Designing a minibinder against a Pseudomonas phage tail assembly chaperone-like domain-containing protein

Target sequence: MSEDNAVTIEFRPSAEAIAIAEWASIRTRRSQLLVAADSLQGADSPLTEAQSSELATYRQALRDIPQDVGDPFTITWPEAPAFLK

Starting 92-residue binder: DPFEKPSEEERREAERLFERMQELAEKAIAKAESLPEEQRERNLRIMYVFYRKAHDTYELFKLGRIDRELYEDLRALLEAFIYDLEEFLKQP

Predicted structure:
Amino acid sequence: MSEDNAVTIEFRPSAEAIAIAEWASIRTRRSQLLVAADSLQGADSPLTEAQSSELATYRQALRDIPQDVGDPFTITWPEAPAFLK
Amino acid sequence: DPFEKPSEEERREAERLFERMQELAEKAIAKAESLPEEQRERNLRIMYVFYRKAHDTYELFKLGRIDRELYEDLRALLEAFIYDLEEFLKQP
Repeated sequence: MSEDNAVTIEFRPSAEAIAIAEWASIRTRRSQLLVAADSLQGADSPLTEAQSSELATYRQALRDIPQDVGDPFTITWPEAPAFLK
Repeated sequence: DPFEKPSEEERREAERLFERMQELAEKAIAKAESLPEEQRERNLRIMYVFYRKAHDTYELFKLGRIDRELYEDLRALLEAFIYDLEEFLKQP
């Protein structure tokens, strides 16, 4: 559509492309956080029983984050256990 | 198996798409750099947002720490970004 005044040249991603990019970012961050959490589950893990339970709850909350459903801008990220900070 | 990994062929395809995206992005950035200041900033900001997202996803993919879902995201993102870069480059 270049019929108006001096039409500008624009890089204009579609709404679909924007949604694809946002969901990819969400899934990428979720995957990064799961990988970090999984690194604490090895045979040599130093976690107490309480910490392991807290980590398992966090990991499940990450897995429960909706994917490709609803509004990606309304995603609420679970709080990481204090011992991960 | 909670997370299926992408095949070797899928890995090579993602690498080809990422390289194609980089080539188009270099051309699109150069074209955007030639625009008047207001247009330049607006176009470059949006391009870099998409480029950063694709790069971050691809880096995780390269580390072999992704599942099929993340591969599908990477492929969809690269294909969408490539399409929009090509459309931008078509403009006079």

Every structure and binding outcome here is a computed prediction, with no affinity measurement behind it.

1. Thr57, in the binder's second helix, hydrogen-bonds to target Thr28, while Leu85, in its third, packs against target Phe11. With Thr57→Asn and Leu85→Ile, is predicted binding increased, decreased or unchanged? Decreased, so the starting design remains the baseline. Asn57 keeps the hydrogen bond, but Ile85 only grazes Phe11, making lost hydrophobic packing the likelier cause.

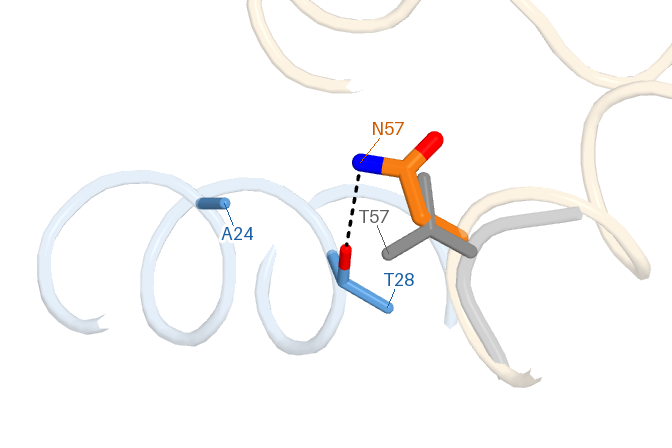
Thr57→Asn beside target Ala24 and Thr28, with the old side chain gray, the new one orange and target residues blue. These views use one predicted model apiece and draw its polar contacts as dashes; only those that persist from model to model count as bonds in the text.

2. Binder Met47, in helix 2, and Asp84, in helix 3, both touch target Phe11, and Asp84 also meets Pro13. Is a candidate with Met47→Ile and Asp84→Glu predicted to bind worse than the baseline? No, better, and it becomes the baseline. Ile47 stays against Phe11. The longer Glu84 adds packing on target Ala17 and hydrogen bonds to Ser14, including its backbone, while binder Glu69 gains a salt bridge to target Arg27. The added reach may help, but neither mutation is tested alone.

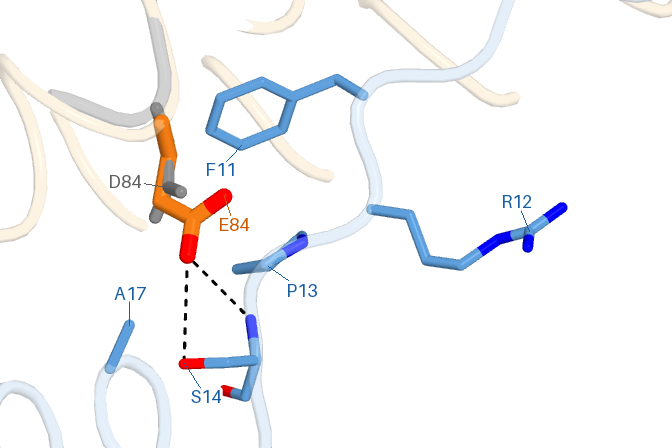
Asp84→Glu with target Phe11, Pro13, Ser14 and Ala17.

3. In helix 2, binder Phe50 covers target Pro13, Ala17, Ile18 and Ala21, and Asp56 brushes Thr28; binder Glu84 bonds to target Ser14. Does predicted binding rise after Phe50→Ile, Asp56→Glu and Glu84→Ile? No, it falls sharply, and the baseline stands. The candidate cannot be placed reliably on the target, so its contacts are unknown. Removing a broad aromatic ring and a polar anchor together may be too much.

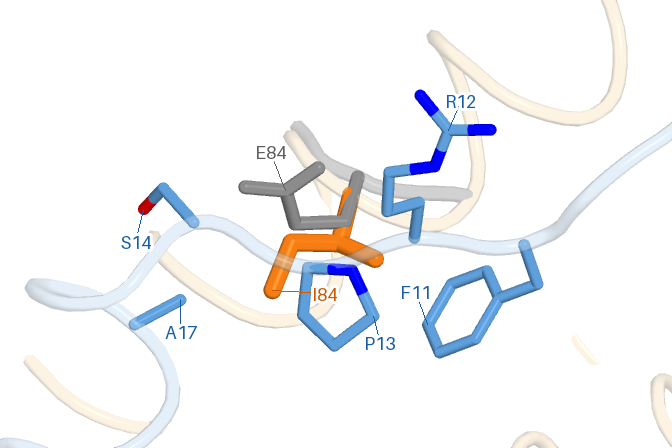
Glu84→Ile, laid onto the earlier design's pose, near target Phe11, Pro13, Ser14 and Ala17.

4. Binder Ile47 rests on target Phe11. Farther along helix 2, Lys53 lies against target Ala21 and Ser25 and forms a salt bridge with Glu22. Are Ile47→Val and Lys53→Ser predicted to help or harm binding? They harm it greatly and are dropped. Val47 still touches Phe11, and Ser53 hydrogen-bonds to Ser25 and the Ala21 backbone, but the salt bridge is gone. Short, neutral serine probably cannot replace lysine's reach and charge, though the smaller valine may contribute.

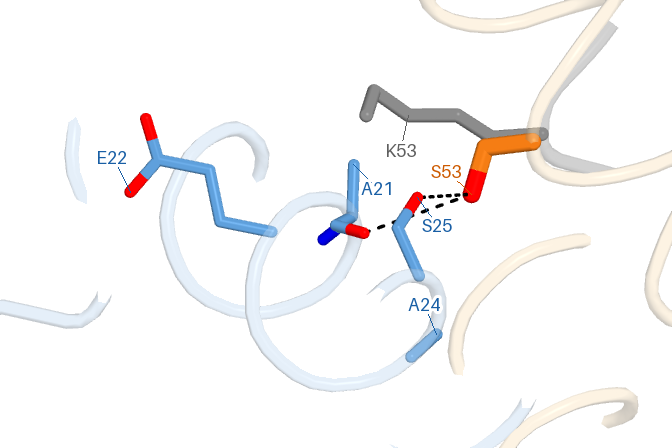
Lys53→Ser facing target Ala21, Glu22 and Ser25.

5. Binder Leu85 packs against target Phe11. Could Leu85→Val alone strengthen binding? No, it likely weakens it, so leucine stays. Val85 still touches the ring, so the contacts offer no clear explanation. Both valine and the earlier isoleucine branch close to the backbone, which may suit this helix and its fit against Phe11 less well.

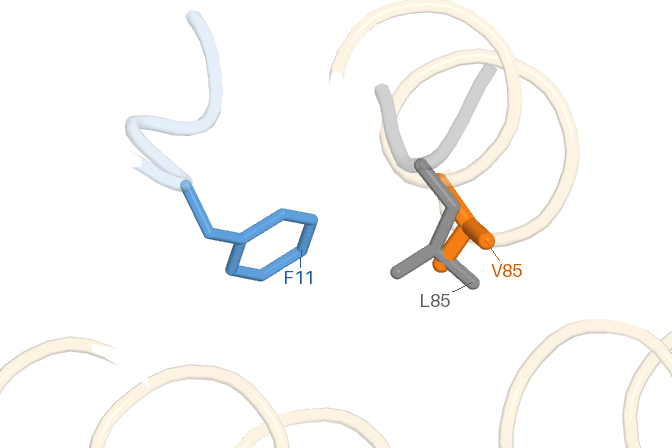
Leu85→Val next to target Phe11.

6. Binder Gln39, in helix 2, skims target Thr8 and Ile9. In helix 3, Glu69 and Leu70 both touch target Arg27, the glutamate through a salt bridge. Gln39→Glu, Glu69→Tyr and Leu70→Lys: keep or toss, on predicted binding? Either, as it hardly moves, and the baseline is retained. Glu39 remains peripheral, Tyr69 lies against Arg27 without a charge pair, and Lys70 has no lasting contact. The salt bridge seems dispensable, although new packing between binder Leu77 and target Ile20 could offset losses.

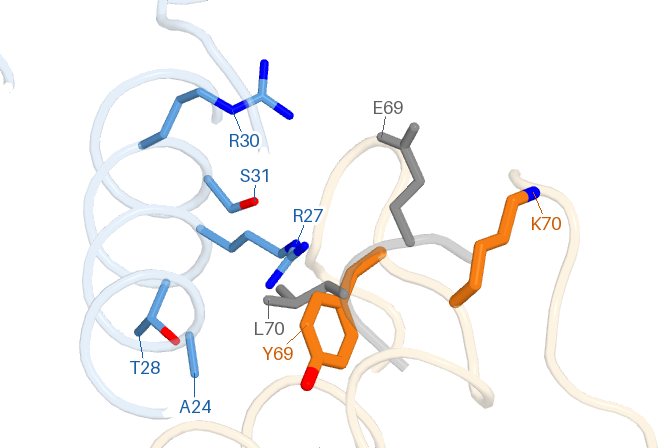
Glu69→Tyr and Leu70→Lys near target Arg27, Thr28 and Ser31.

7. Ala80, in binder helix 3, sits against target Ala17. Does Ala80→Ile leave predicted binding increased, decreased or unchanged? Essentially unchanged, so alanine stays. Ile80 also reaches target Ile20. There appears to be room for a larger hydrophobic group, but little reward for supplying one.

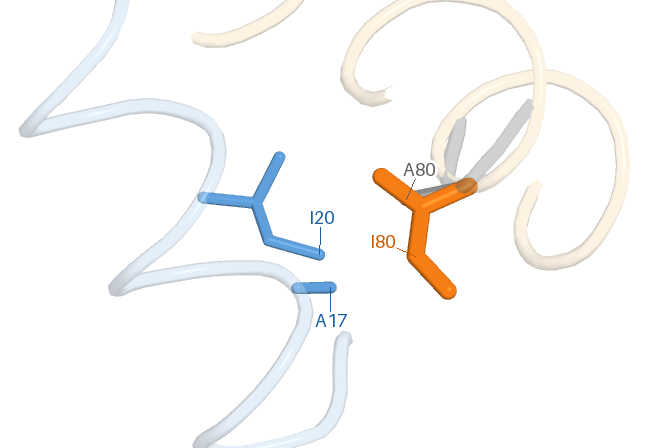
Ala80→Ile beside target Ala17 and Ile20.

8. Binder Ile46, in helix 2, contacts target Phe11 and Pro13, and Arg65, in the following loop, leans on target Val35. Is the candidate with Ile46→Val and Arg65→Lys a worse binder in the prediction? No, they are comparable, and the baseline holds. Both new residues keep the same partners, probably because one remains hydrophobic and the other long and positively charged.

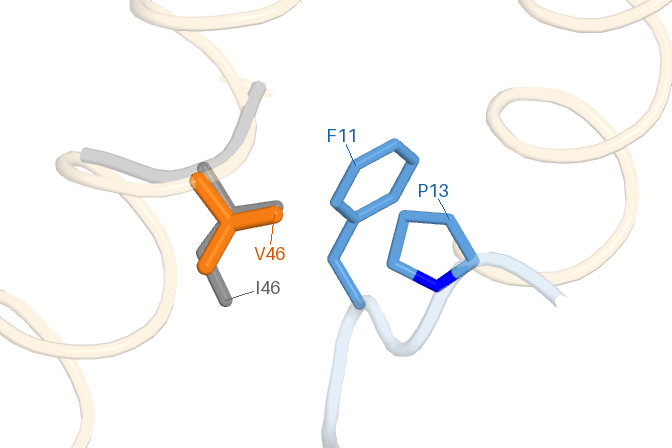
Ile46→Val against target Phe11 and Pro13.

9. Leu60, late in binder helix 2, packs against target Thr28 and Gln32. Does computed binding rise after Leu60→Phe? Yes, it rises, and this is the new baseline. Phe60 keeps those partners and adds target Ser31. The mutation acts alone here, and its broad ring plausibly covers more of the target helix than leucine can.

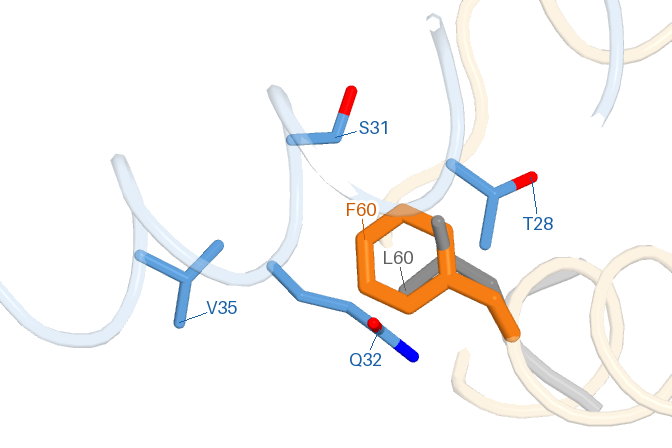
Leu60→Phe with target Thr28, Ser31, Gln32 and Val35.

10. Along binder helix 3, Glu69 pairs with target Arg27, Leu77 covers Ala21 and Ala24, and Glu84 bonds to Ser14. Are Glu69→Asn, Leu77→Met and Glu84→Thr expected to help or harm binding? Neither, really, so none is adopted. Met77 covers the same alanines and Asn69 still touches Arg27. Thr84 keeps target Phe11 and Pro13 but loses Ser14 and Ala17. The lost salt bridge and hydrogen bonds therefore seem inessential, at least in this combination.

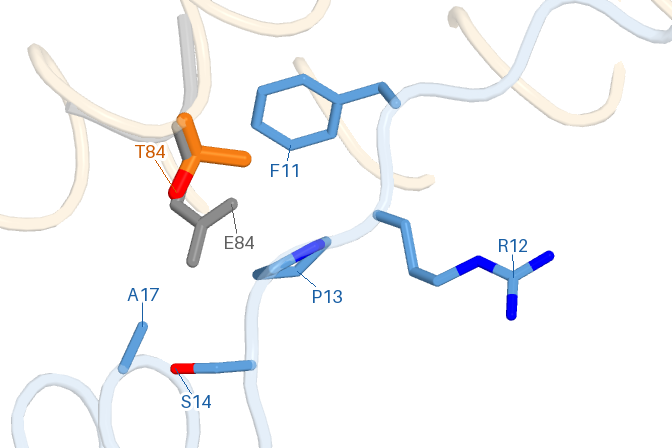
Glu84→Thr near target Phe11, Pro13, Ser14 and Ala17.

11. Binder Leu70 lies against target Arg27. Could Leu70→Ser boost binding? No, it likely reduces it, and leucine is retained. Ser70 only brushes target Ser31, and binder Glu69 also loses its packing on Arg27. Since lysine was tolerated here alongside other mutations, a longer side chain may matter for supporting its neighbors more than for touching Arg27 itself.

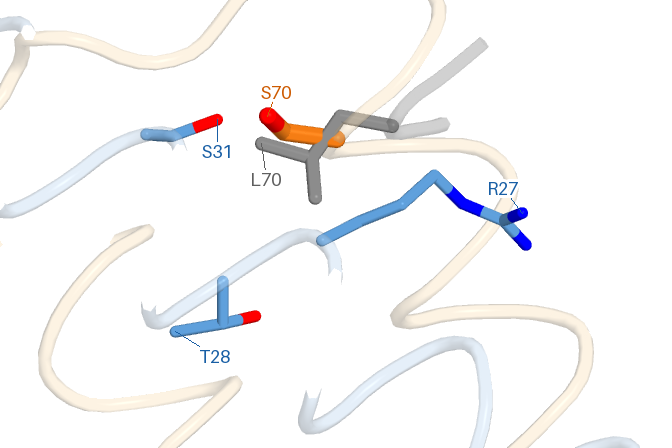
Leu70→Ser near target Arg27, Thr28 and Ser31.

12. Binder Glu69 forms a salt bridge with target Arg27, Glu86 in helix 3 has no stable target partner, and terminal Pro92 grazes target Ile9. Glu69→Ala, Glu86→Arg and Pro92→Asn: keep or toss? Keep; predicted binding improves, and all three enter the baseline. Ala69 touches Arg27 without the salt bridge, Arg86 still has no partner, and Asn92 skims target Val7 and Ile9. These contacts do not explain the gain. A less negative binder might suit this acidic target, but no mutation can be singled out.

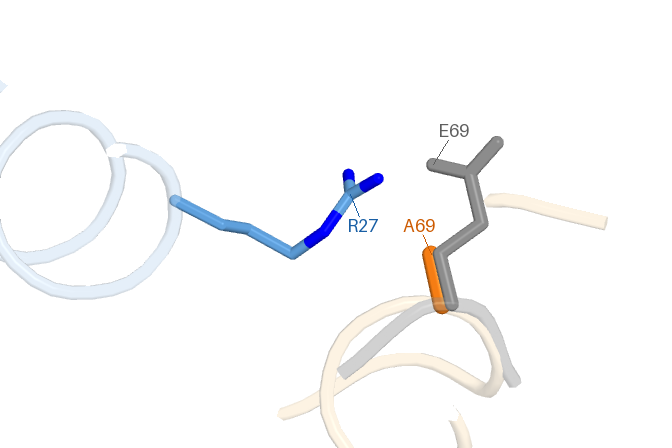
Glu69→Ala beside target Arg27.

13. Binder Arg65 touches target Val35, Leu70 touches Arg27, and Glu84 bonds to Ser14. With Arg65→Gln, Leu70→Met and Glu84→Asp, is computed binding increased, decreased or unchanged? Decreased, and the baseline stays. Met70 adds target Thr28, but Gln65 scarcely reaches Val35, and Asp84 loses Ser14 and Ala17. Either loss could matter. Because threonine was tolerated at 84 without those contacts, aspartate may carry its own cost: a charge held near nonpolar target Phe11 and Pro13 without hydrogen bonds to compensate.

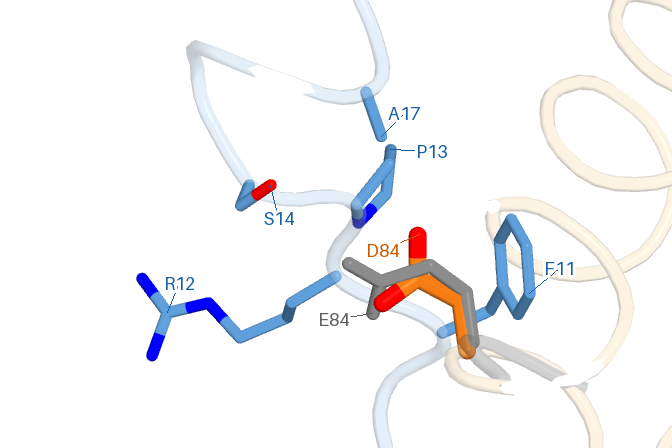
Glu84→Asp with target Phe11, Pro13, Ser14 and Ala17.

14. Leu35, in the loop before binder helix 2, packs against target Ile9, while Ile47 and Glu84 both touch target Phe11. Is the candidate with Leu35→Glu, Ile47→Gln and Glu84→Asp predicted to bind worse than the baseline? Yes, worse, so it is set aside. Glu35 and Gln47 keep their partners but put polar groups against hydrophobic side chains, probably a poor match. Asp84 again lets go of target Ser14, so the blame cannot be divided.

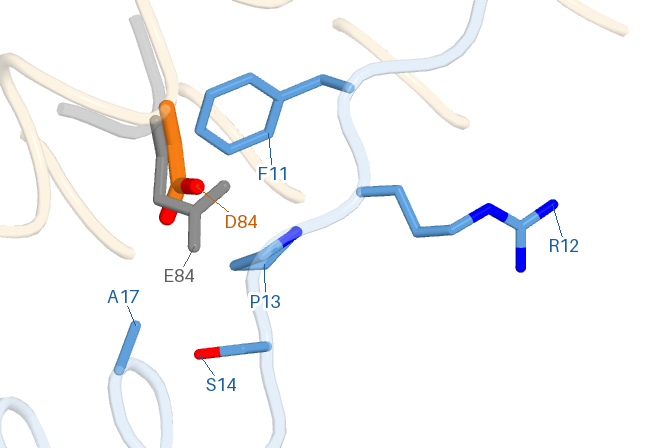
Glu84→Asp near target Phe11, Pro13 and Ser14.

15. Glu9, in binder helix 1, makes no lasting target contact. Binder Lys53 engages target Ala21, Glu22 and Ser25, and Thr57 now only grazes Ala24 and Thr28. Does predicted binding rise after Glu9→Gly, Lys53→Pro and Thr57→Gln? No, it falls steeply, leaving the baseline in place. Gln57 hydrogen-bonds to Thr28, but Pro53 gives up the salt bridge and the Ser25 hydrogen bond, and binder Phe60 slips off Thr28. Proline and glycine also tend to destabilize helices, which may compound the loss.

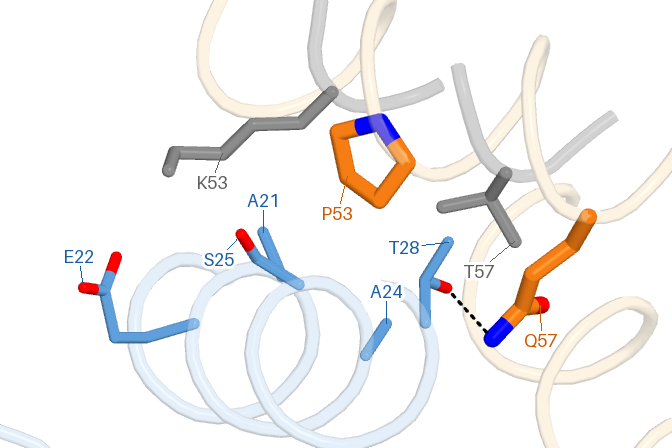
Lys53→Pro and Thr57→Gln facing target Ala21, Glu22, Ala24, Ser25 and Thr28.

16. Binder Thr57 lightly touches target Ala24 and Thr28, as Asn92 does target Val7 and Ile9. Are Thr57→Asn and Asn92→Tyr expected to help or harm binding? Neither, and the baseline is unchanged. Asn57 packs against Ala24 and hydrogen-bonds to Thr28, while Tyr92 stays marginal. Asparagine seems acceptable at 57, which supports suspecting Leu85→Ile in the first candidate.

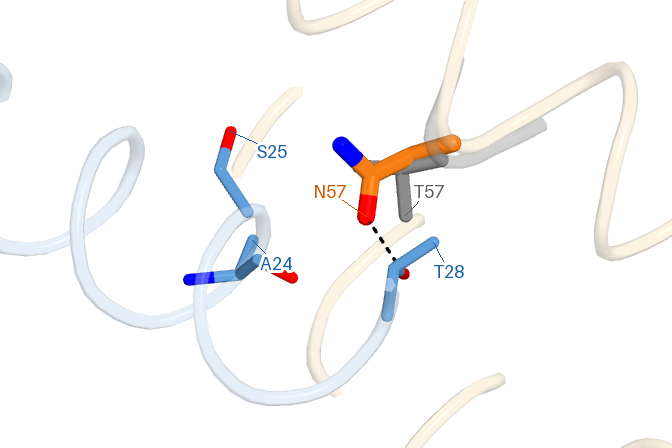
Thr57→Asn with target Ala24, Ser25 and Thr28.

17. Binder Phe50 covers target Pro13, Ala17, Ile18 and Ala21, and Lys53 pairs with target Glu22. Could Phe50→Trp and Lys53→Phe strengthen binding? No, they are predicted to weaken it severely and are rejected. Trp50 adds target Phe11, and Phe53 lies across Ala21, Ala24 and Ser25, but the salt bridge disappears. Binder Phe60 and Ala69 also lose target Thr28 and Arg27, respectively, suggesting that the bulk shifts the binder. Every candidate lacking Lys53 fares far worse, though each carries another mutation.

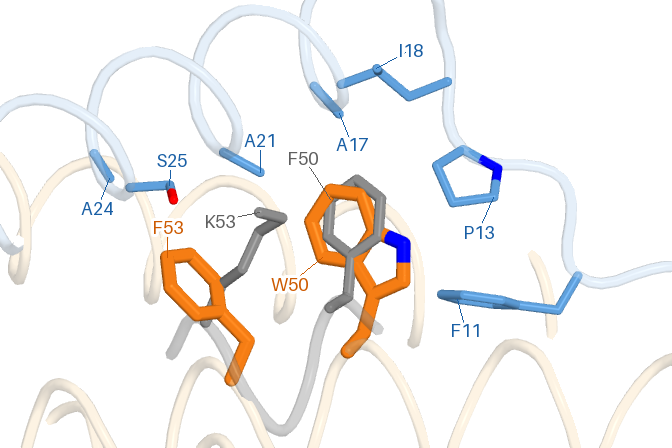
Phe50→Trp and Lys53→Phe against target Phe11, Pro13, Ala17, Ile18, Ala21 and Ser25.

The best design is candidate 12, carrying Met47→Ile, Leu60→Phe, Glu69→Ala, Asp84→Glu, Glu86→Arg and Pro92→Asn. It is predicted to bind far better than the starting design, with a confidently modelled interface.

Final sequence: DPFEKPSEEERREAERLFERMQELAEKAIAKAESLPEEQRERNLRIIYVFYRKAHDTYEFFKLGRIDRALYEDLRALLEAFIYELREFLKQN

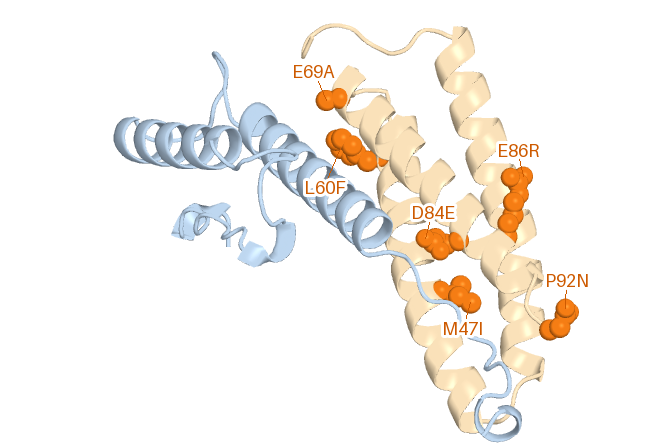
The final complex, with the target pale blue, the binder pale orange and side chains that differ from the start as orange spheres.

Around the target's Ile9–Pro13 loop, the predictions favor hydrophobic cover from binder Leu35, Ile46, Ile47, Phe81, Leu85 and Phe88. Binder Asn43 and Gln91, never varied, hydrogen-bond to that loop's backbone. At position 84, glutamate reaches target Ser14 and looks preferable to aspartate, though threonine is tolerated in combination.

Along the target helix, the predictions favor binder Phe50 over Ala17, Ile18 and Ala21, a long, positive Lys53 opposite Glu22, and an aromatic ring at 60 over Thr28, Ser31 and Gln32. Binder Asp73 supplies a salt bridge to target Arg27, and another from position 69 appears unnecessary. Positions 46, 57, 77 and 80 seem to accept modest changes.

The predictions argue against valine or isoleucine at binder position 85 and serine at 70. On evidence from combined mutations only, they also discourage replacing Phe50 or Lys53, placing polar groups at 35 and 47, and putting proline in helix 2.